Target, a GreA/GreB transcription elongation factor C-terminal domain-containing protein from Mycobacteriaceae: MPSTNGIDARDQLILDGQAVPGAWVTVSFNGDPDDTDVFQLVLPAEAKALGDTCSVECPLGKALVATHIGETRRYMTESGRSMAITVLAVDSVNPNATAGR

Starting binder, a 126-residue nanobody (VHH): QVQLVESGGGLVQPGGSLRLSCAASGFTFSGSRIKTMGWFRQAPGQGLEAVAAISLYDGSTYYADSVKGRFTISRDNSKNTLYLQMNSLRAEDTAVYYCAASTRIYSFGVSGFDYWGQGTLVTVSS

The site on the target combines acidic residues (D32, D34, D35, D37, D52, E78) with nonpolar and aromatic ones, including F29, F39, C54, Y75 and M83 on strands, A49 and L50 in a loop, and L60 in a helix. Every structure and effect on binding described here comes from computation, not experiment. Numbering is sequential along each chain and follows no antibody scheme.

## Design 1

Q: The starting nanobody has no reliable modelled pose, so the contacts of its CDR2 residue D58 are unknown. Can the D58->E variant out-bind it?

A: Yes, it is predicted to, and it becomes the current lead. The nanobody now settles on the target, with E58 just grazing target C58, L60, Y75 and E78. An extra methylene may place the carboxylate more comfortably, though such light contacts do not explain the gain.

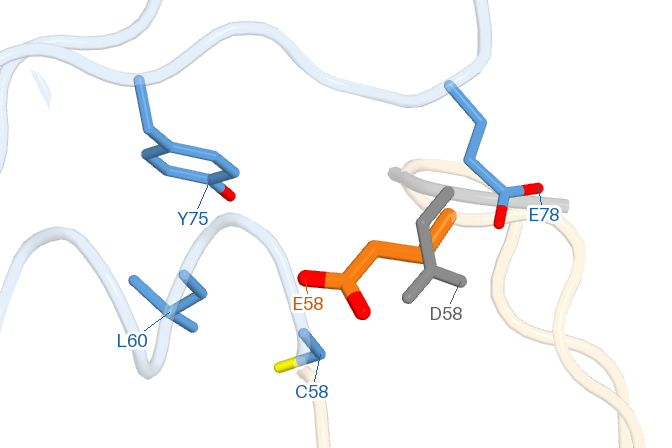
D58->E near target C58, L60, Y75 and E78, with the old side chain gray, the new one orange and target residues blue. These views use one predicted model apiece and draw its polar contacts as dashes; the description keeps to bonds found in a majority of the models.

## Design 2

Q: Binder Y57 rests on target T77 and M83 and shares a backbone hydrogen bond with target E78. In CDR3, R104 forms a salt bridge with target D37. Is the interaction likely to be reinforced by Y57->S plus R104->F?

A: No, likely undermined, and no dependable pose emerges. Serine offers little packing surface and phenylalanine cannot pair with an acid, so either swap could be responsible.

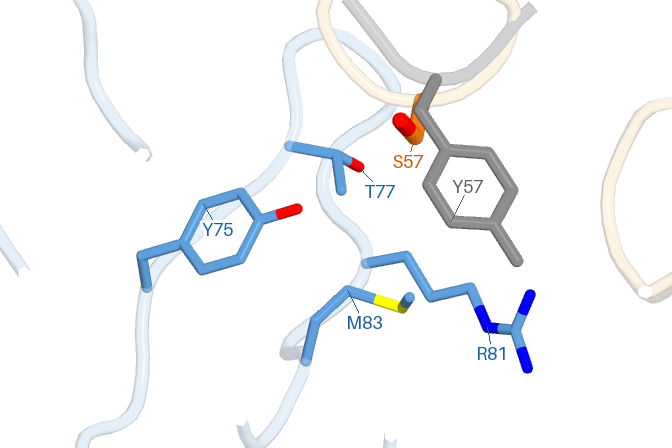
Y57->S beside target Y75, T77, R81 and M83.

## Design 3

Q: In CDR2, E58 only skims the target, while Y62 lies against target A49 and L50. Is E58->N with Y62->W harmful or helpful to the complex?

A: Harmful, by prediction. The nanobody can no longer be placed with confidence. Tryptophan may be too bulky, or asparagine a poor substitute for glutamate; the two effects cannot be separated.

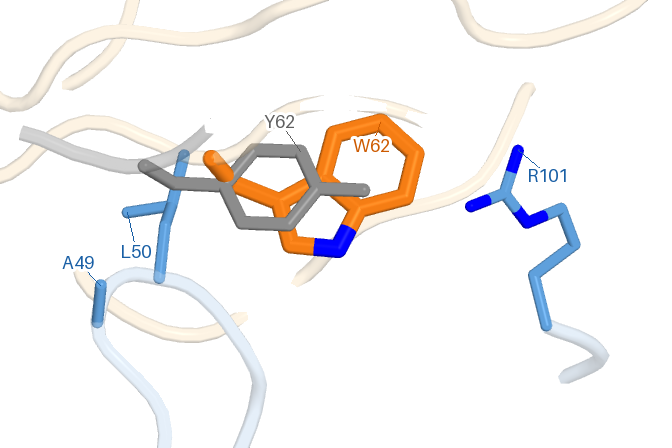
Y62->W with target A49, L50 and R101.

## Design 4

Q: Binder E58 brushes target C58, L60, Y75 and E78. Can the E58->Y variant out-bind the current lead?

A: No, it is predicted to fall short, and its pose is uncertain. Since both aspartate and tyrosine fare worse here, the position may favor glutamate's combination of reach, flexibility and charge.

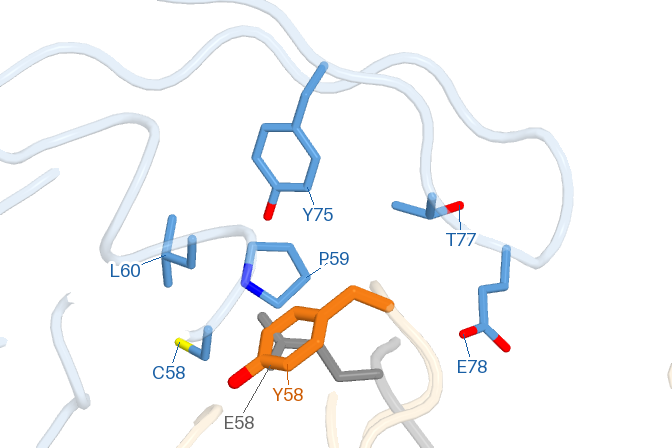
E58->Y among target C58, P59, L60, Y75, T77 and E78.

## Design 5

Q: In CDR3, I105 and Y106 both contact target F39 and L60 and hydrogen-bond through their backbones to target D37. Y106 also covers target D52, T53 and C54. Is the interaction likely to be reinforced by I105->L with Y106->F?

A: No, likely left as is, and the current lead stays. L105 keeps its hydrogen bond and meets target F29, while F106 retains only target D52, T53 and C54. The new nonpolar contact may offset those lost, but a tie for the pair does not show that each swap is neutral.

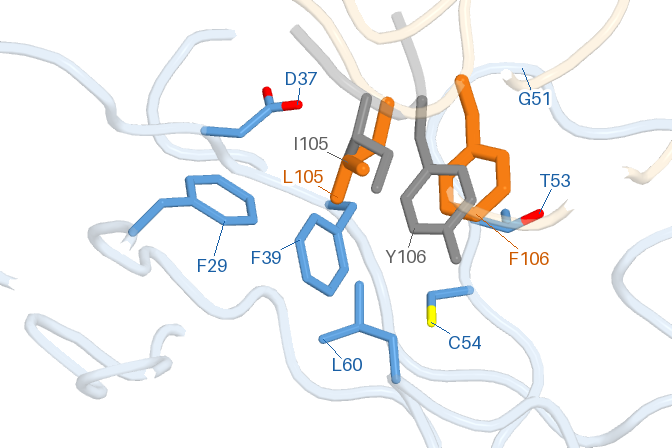
I105->L and Y106->F with target F29, D37, F39, T53, C54 and L60.

## Design 6

Q: Binder Y57 leans on target T77 and M83, and its backbone pairs with that of target E78. Is Y57->L harmful or helpful to the complex?

A: Neither; the prediction is roughly neutral, and the swap is not kept. Leucine loses target M83 but preserves the other two contacts, which suggests that an aromatic ring is not essential here.

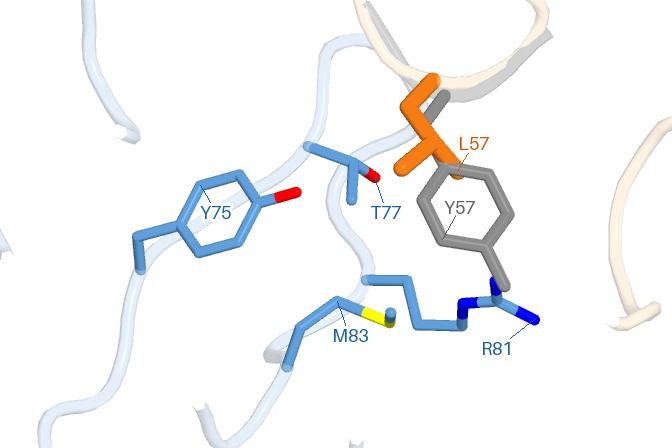
Y57->L beside target Y75, T77, R81 and M83.

## Design 7

Q: Binder E58 and G59 both lie at the edge of contact with target E78. Can a variant with E58->N and G59->K out-bind the current lead?

A: No, it is expected to fall far short, with no credible pose. Lysine near an acid looks attractive, but the loop may need glycine's backbone freedom. Losing binder E58 could also contribute.

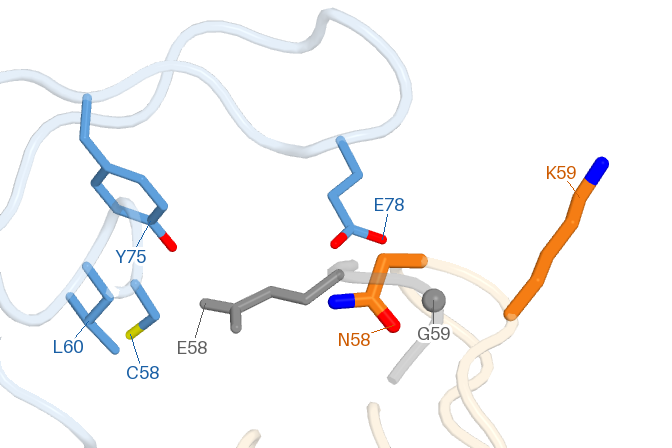
E58->N and G59->K near target C58, L60, Y75 and E78.

## Design 8

Q: S107 in CDR3 makes only glancing contact with target D52. Is the interaction likely to be reinforced by S107->Y?

A: Yes, likely reinforced, and by a large margin, so this becomes the current lead. Y107 lies against target D52, probably covering surface that serine cannot reach. Elsewhere, binder Y57 gains a hydrogen bond to target R81, and binder I105 trades target L60 for F29, so some of the benefit may come from the interface resettling.

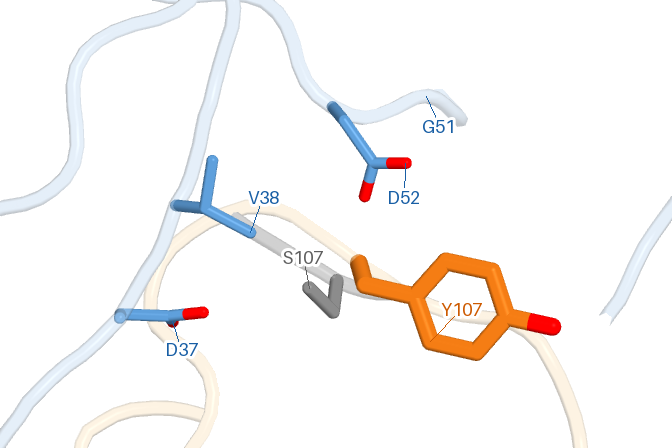
S107->Y with target D37, V38, G51 and D52.

## Design 9

Q: G31 in CDR1 scarcely reaches target R81, while F108 in CDR3 sits on target A49 and L50. Is G31->H with F108->P harmful or helpful to the complex?

A: Harmful, as modelled. H31 now presses on target R81 and binder Y107 picks up target L50, but P108 makes no lasting contact. Lost hydrophobic packing or proline's rigid backbone may outweigh those gains, although neither swap is tested alone.

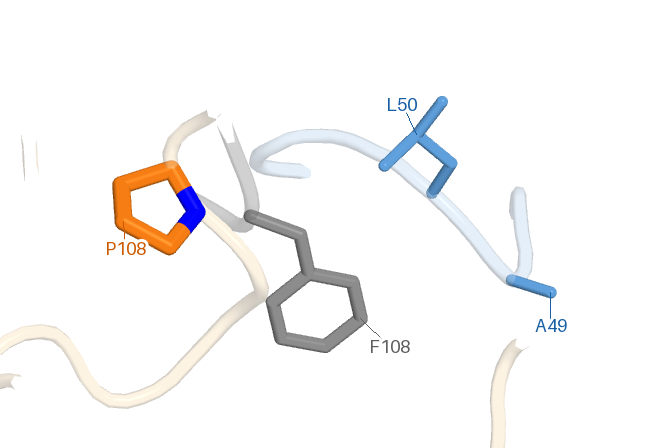
F108->P beside target A49 and L50.

## Design 10

Q: R33 in CDR1 forms a salt bridge with target D35 and a hydrogen bond to the backbone of target D34. Can the R33->L variant out-bind the current lead?

A: No, its predicted binding falls far short, and the pose becomes unreliable. Leucine's side chain has neither a charge nor a hydrogen-bond donor, so the nanobody probably loses an anchor on this acidic loop.

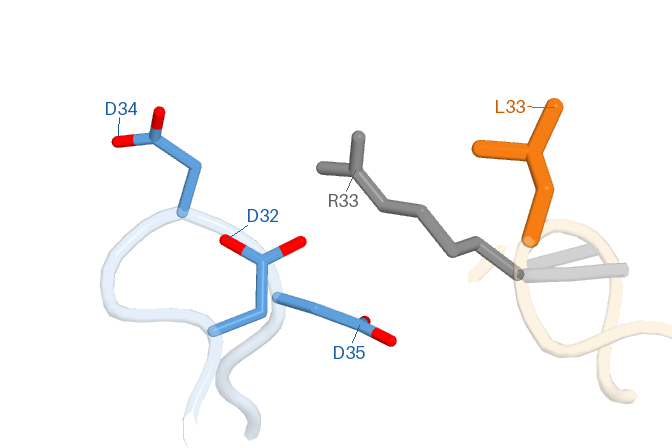
R33->L near target D32, D34 and D35.

## Design 11

Q: Binder Y57 now touches target F29, T77 and M83, and hydrogen-bonds to target R81 and the E78 backbone. D114 in CDR3 has no stable target contact. Is the interaction likely to be reinforced by Y57->H with D114->G?

A: Yes, likely reinforced, and both swaps enter the current lead. H57 holds on to target T77, M83 and E78, gives up F29 and R81, and gains a hydrogen bond to target Y75. G114 still makes no stable contact. The compact polar ring may fit better, or shedding a negative charge may help against an acidic site; neither swap can take sole credit.

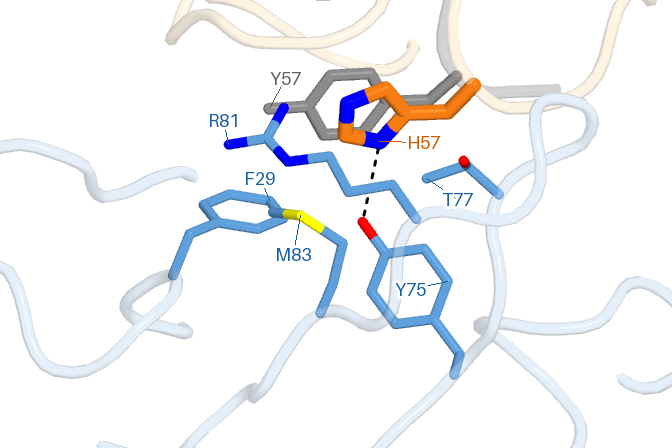
Y57->H among target F29, Y75, T77, R81 and M83.

## Design 12

Q: Binder Y106 nestles against target F39, D52, T53, C54 and L60. Is Y106->F on its own harmful or helpful to the complex?

A: Harmful, the calculation suggests. F106 loses target D52 and gains target C58, while binder E58 picks up target P59. The hydroxyl may suit the polar rim of this patch. The tie in design 5 involves a second swap and an earlier lead, either of which could mask this cost.

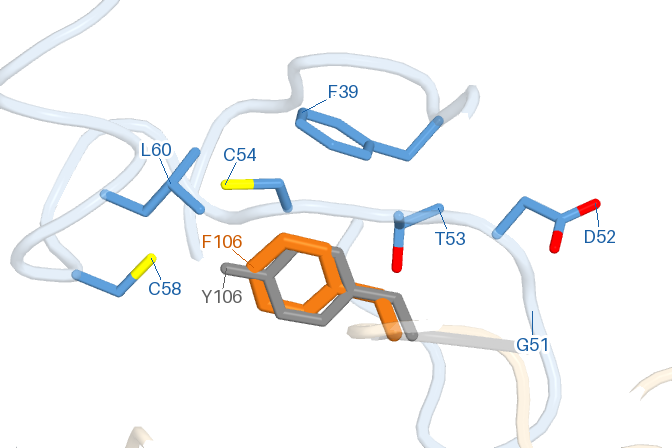
Y106->F with target F39, D52, T53, C54, C58 and L60.

## Design 13

Q: G109 in CDR3 just brushes target L50. Can the G109->A variant out-bind the current lead?

A: No, it is predicted to tie, so glycine stays. A109 has no consistent target contact, and its added methyl group appears to be tolerated without contributing.

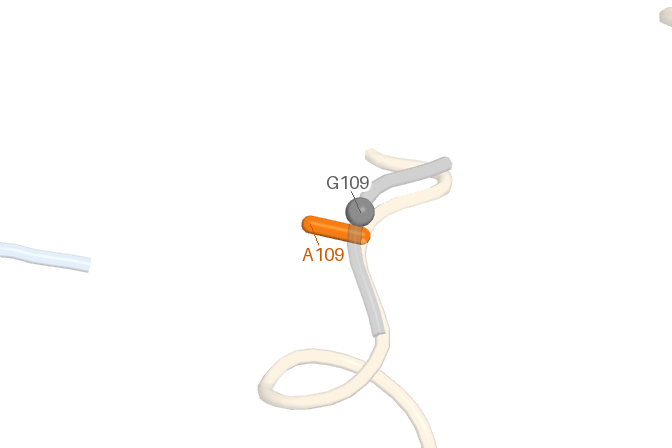
G109->A, with no target residue close enough to draw.

## Design 14

Q: Binder H57 hydrogen-bonds to target Y75 and the E78 backbone while resting on target T77 and M83. Is the interaction likely to be reinforced by H57->K?

A: No, likely undermined, and severely. K57 keeps the packing and the backbone bond but loses target Y75. Binder G59 gains a backbone hydrogen bond to target E78, but binder S32 loses its bond to target R81, and binder Y106 loses target D52. Tyrosine and leucine manage without the Y75 bond, so lysine's positive charge near target R81 may be part of the problem.

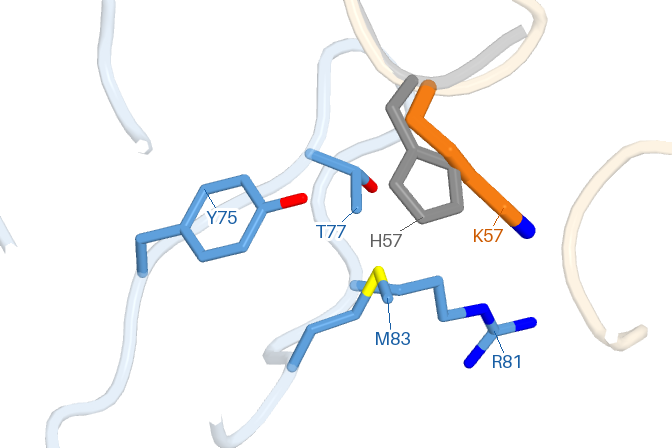
H57->K beside target Y75, T77, R81 and M83.

## Design 15

Q: Binder R104 lies along target D37 and now forms salt bridges with both D37 and D52. Is R104->G harmful or helpful to the complex?

A: Very harmful to predicted binding. G104 hardly reaches target D37, both bridges vanish, and binder Y107 loses its contact with target D52. Arginine probably ties the two acids to CDR3, and glycine may also loosen the loop.

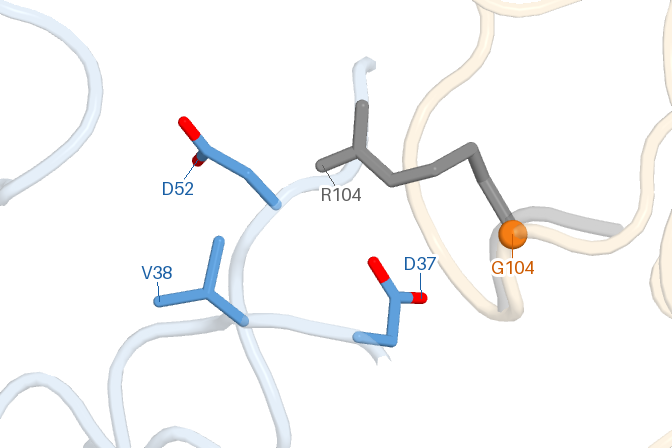
R104->G with target D37, V38 and D52.

## Design 16

Q: Binder R33 engages target D35 and the D34 backbone, while binder Y106 covers target F39, D52, T53, C54 and L60. Can a variant with R33->K and Y106->L out-bind the current lead?

A: No, it is computed to fall far short. K33 still touches target D35, but its salt bridge moves to target D32 and the hydrogen bond disappears. L106 retains only target C54. Binder E58 and I105 gain contacts with target L60, apparently too little to compensate. Losing arginine's branched hydrogen-bonding group, tyrosine's broad ring, or both could explain the drop.

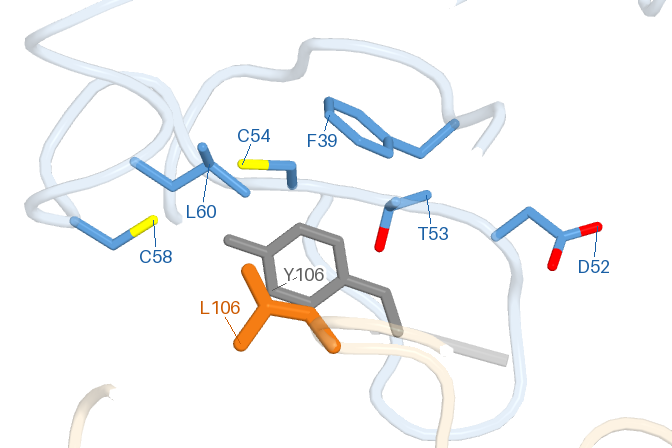
Y106->L with target F39, D52, T53, C54, C58 and L60.

## The final design

Design 11 is the best overall, carrying D58->E, S107->Y, Y57->H and D114->G. It is predicted to bind far better than the starting nanobody, with moderate confidence in the modelled interface.

Final sequence: QVQLVESGGGLVQPGGSLRLSCAASGFTFSGSRIKTMGWFRQAPGQGLEAVAAISLHEGSTYYADSVKGRFTISRDNSKNTLYLQMNSLRAEDTAVYYCAASTRIYYFGVSGFGYWGQGTLVTVSS

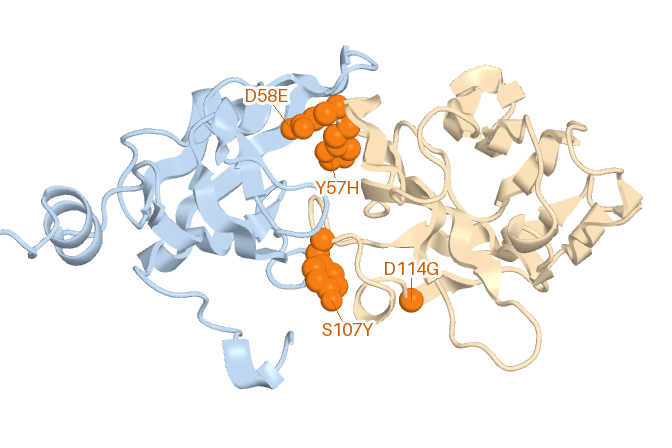
The final complex, with the target pale blue, the binder pale orange and side chains that differ from the start as orange spheres.

## What this target wants

The predictions favor positive side chains facing the target's acids: binder R33 and K35 at target D35, binder R104 at target D37 and D52, and framework R75 at target E78. The evidence is strongest for R33 and R104, where a single uncharged replacement causes a large predicted loss.

They also favor large nonpolar and aromatic side chains in CDR3. I105 meets target F29 and F39, Y106 spans target F39, D52, T53, C54 and L60, Y107 covers target D52, and F108 rests on target A49. Tyrosine is preferred over phenylalanine at 106, and strongly over serine at 107.

In CDR2, the favored arrangement has glutamate at 58, Y62 against target L50, and a largely neutral residue at 57, such as histidine, that lies on target T77 while its backbone pairs with target E78.

The predictions argue against removing either anchoring arginine, putting lysine at 57 or tyrosine at 58, and, less certainly, stripping the rings from 106 or 108. Swaps that look conservative deserve care, since one methylene or one hydroxyl can change predicted binding.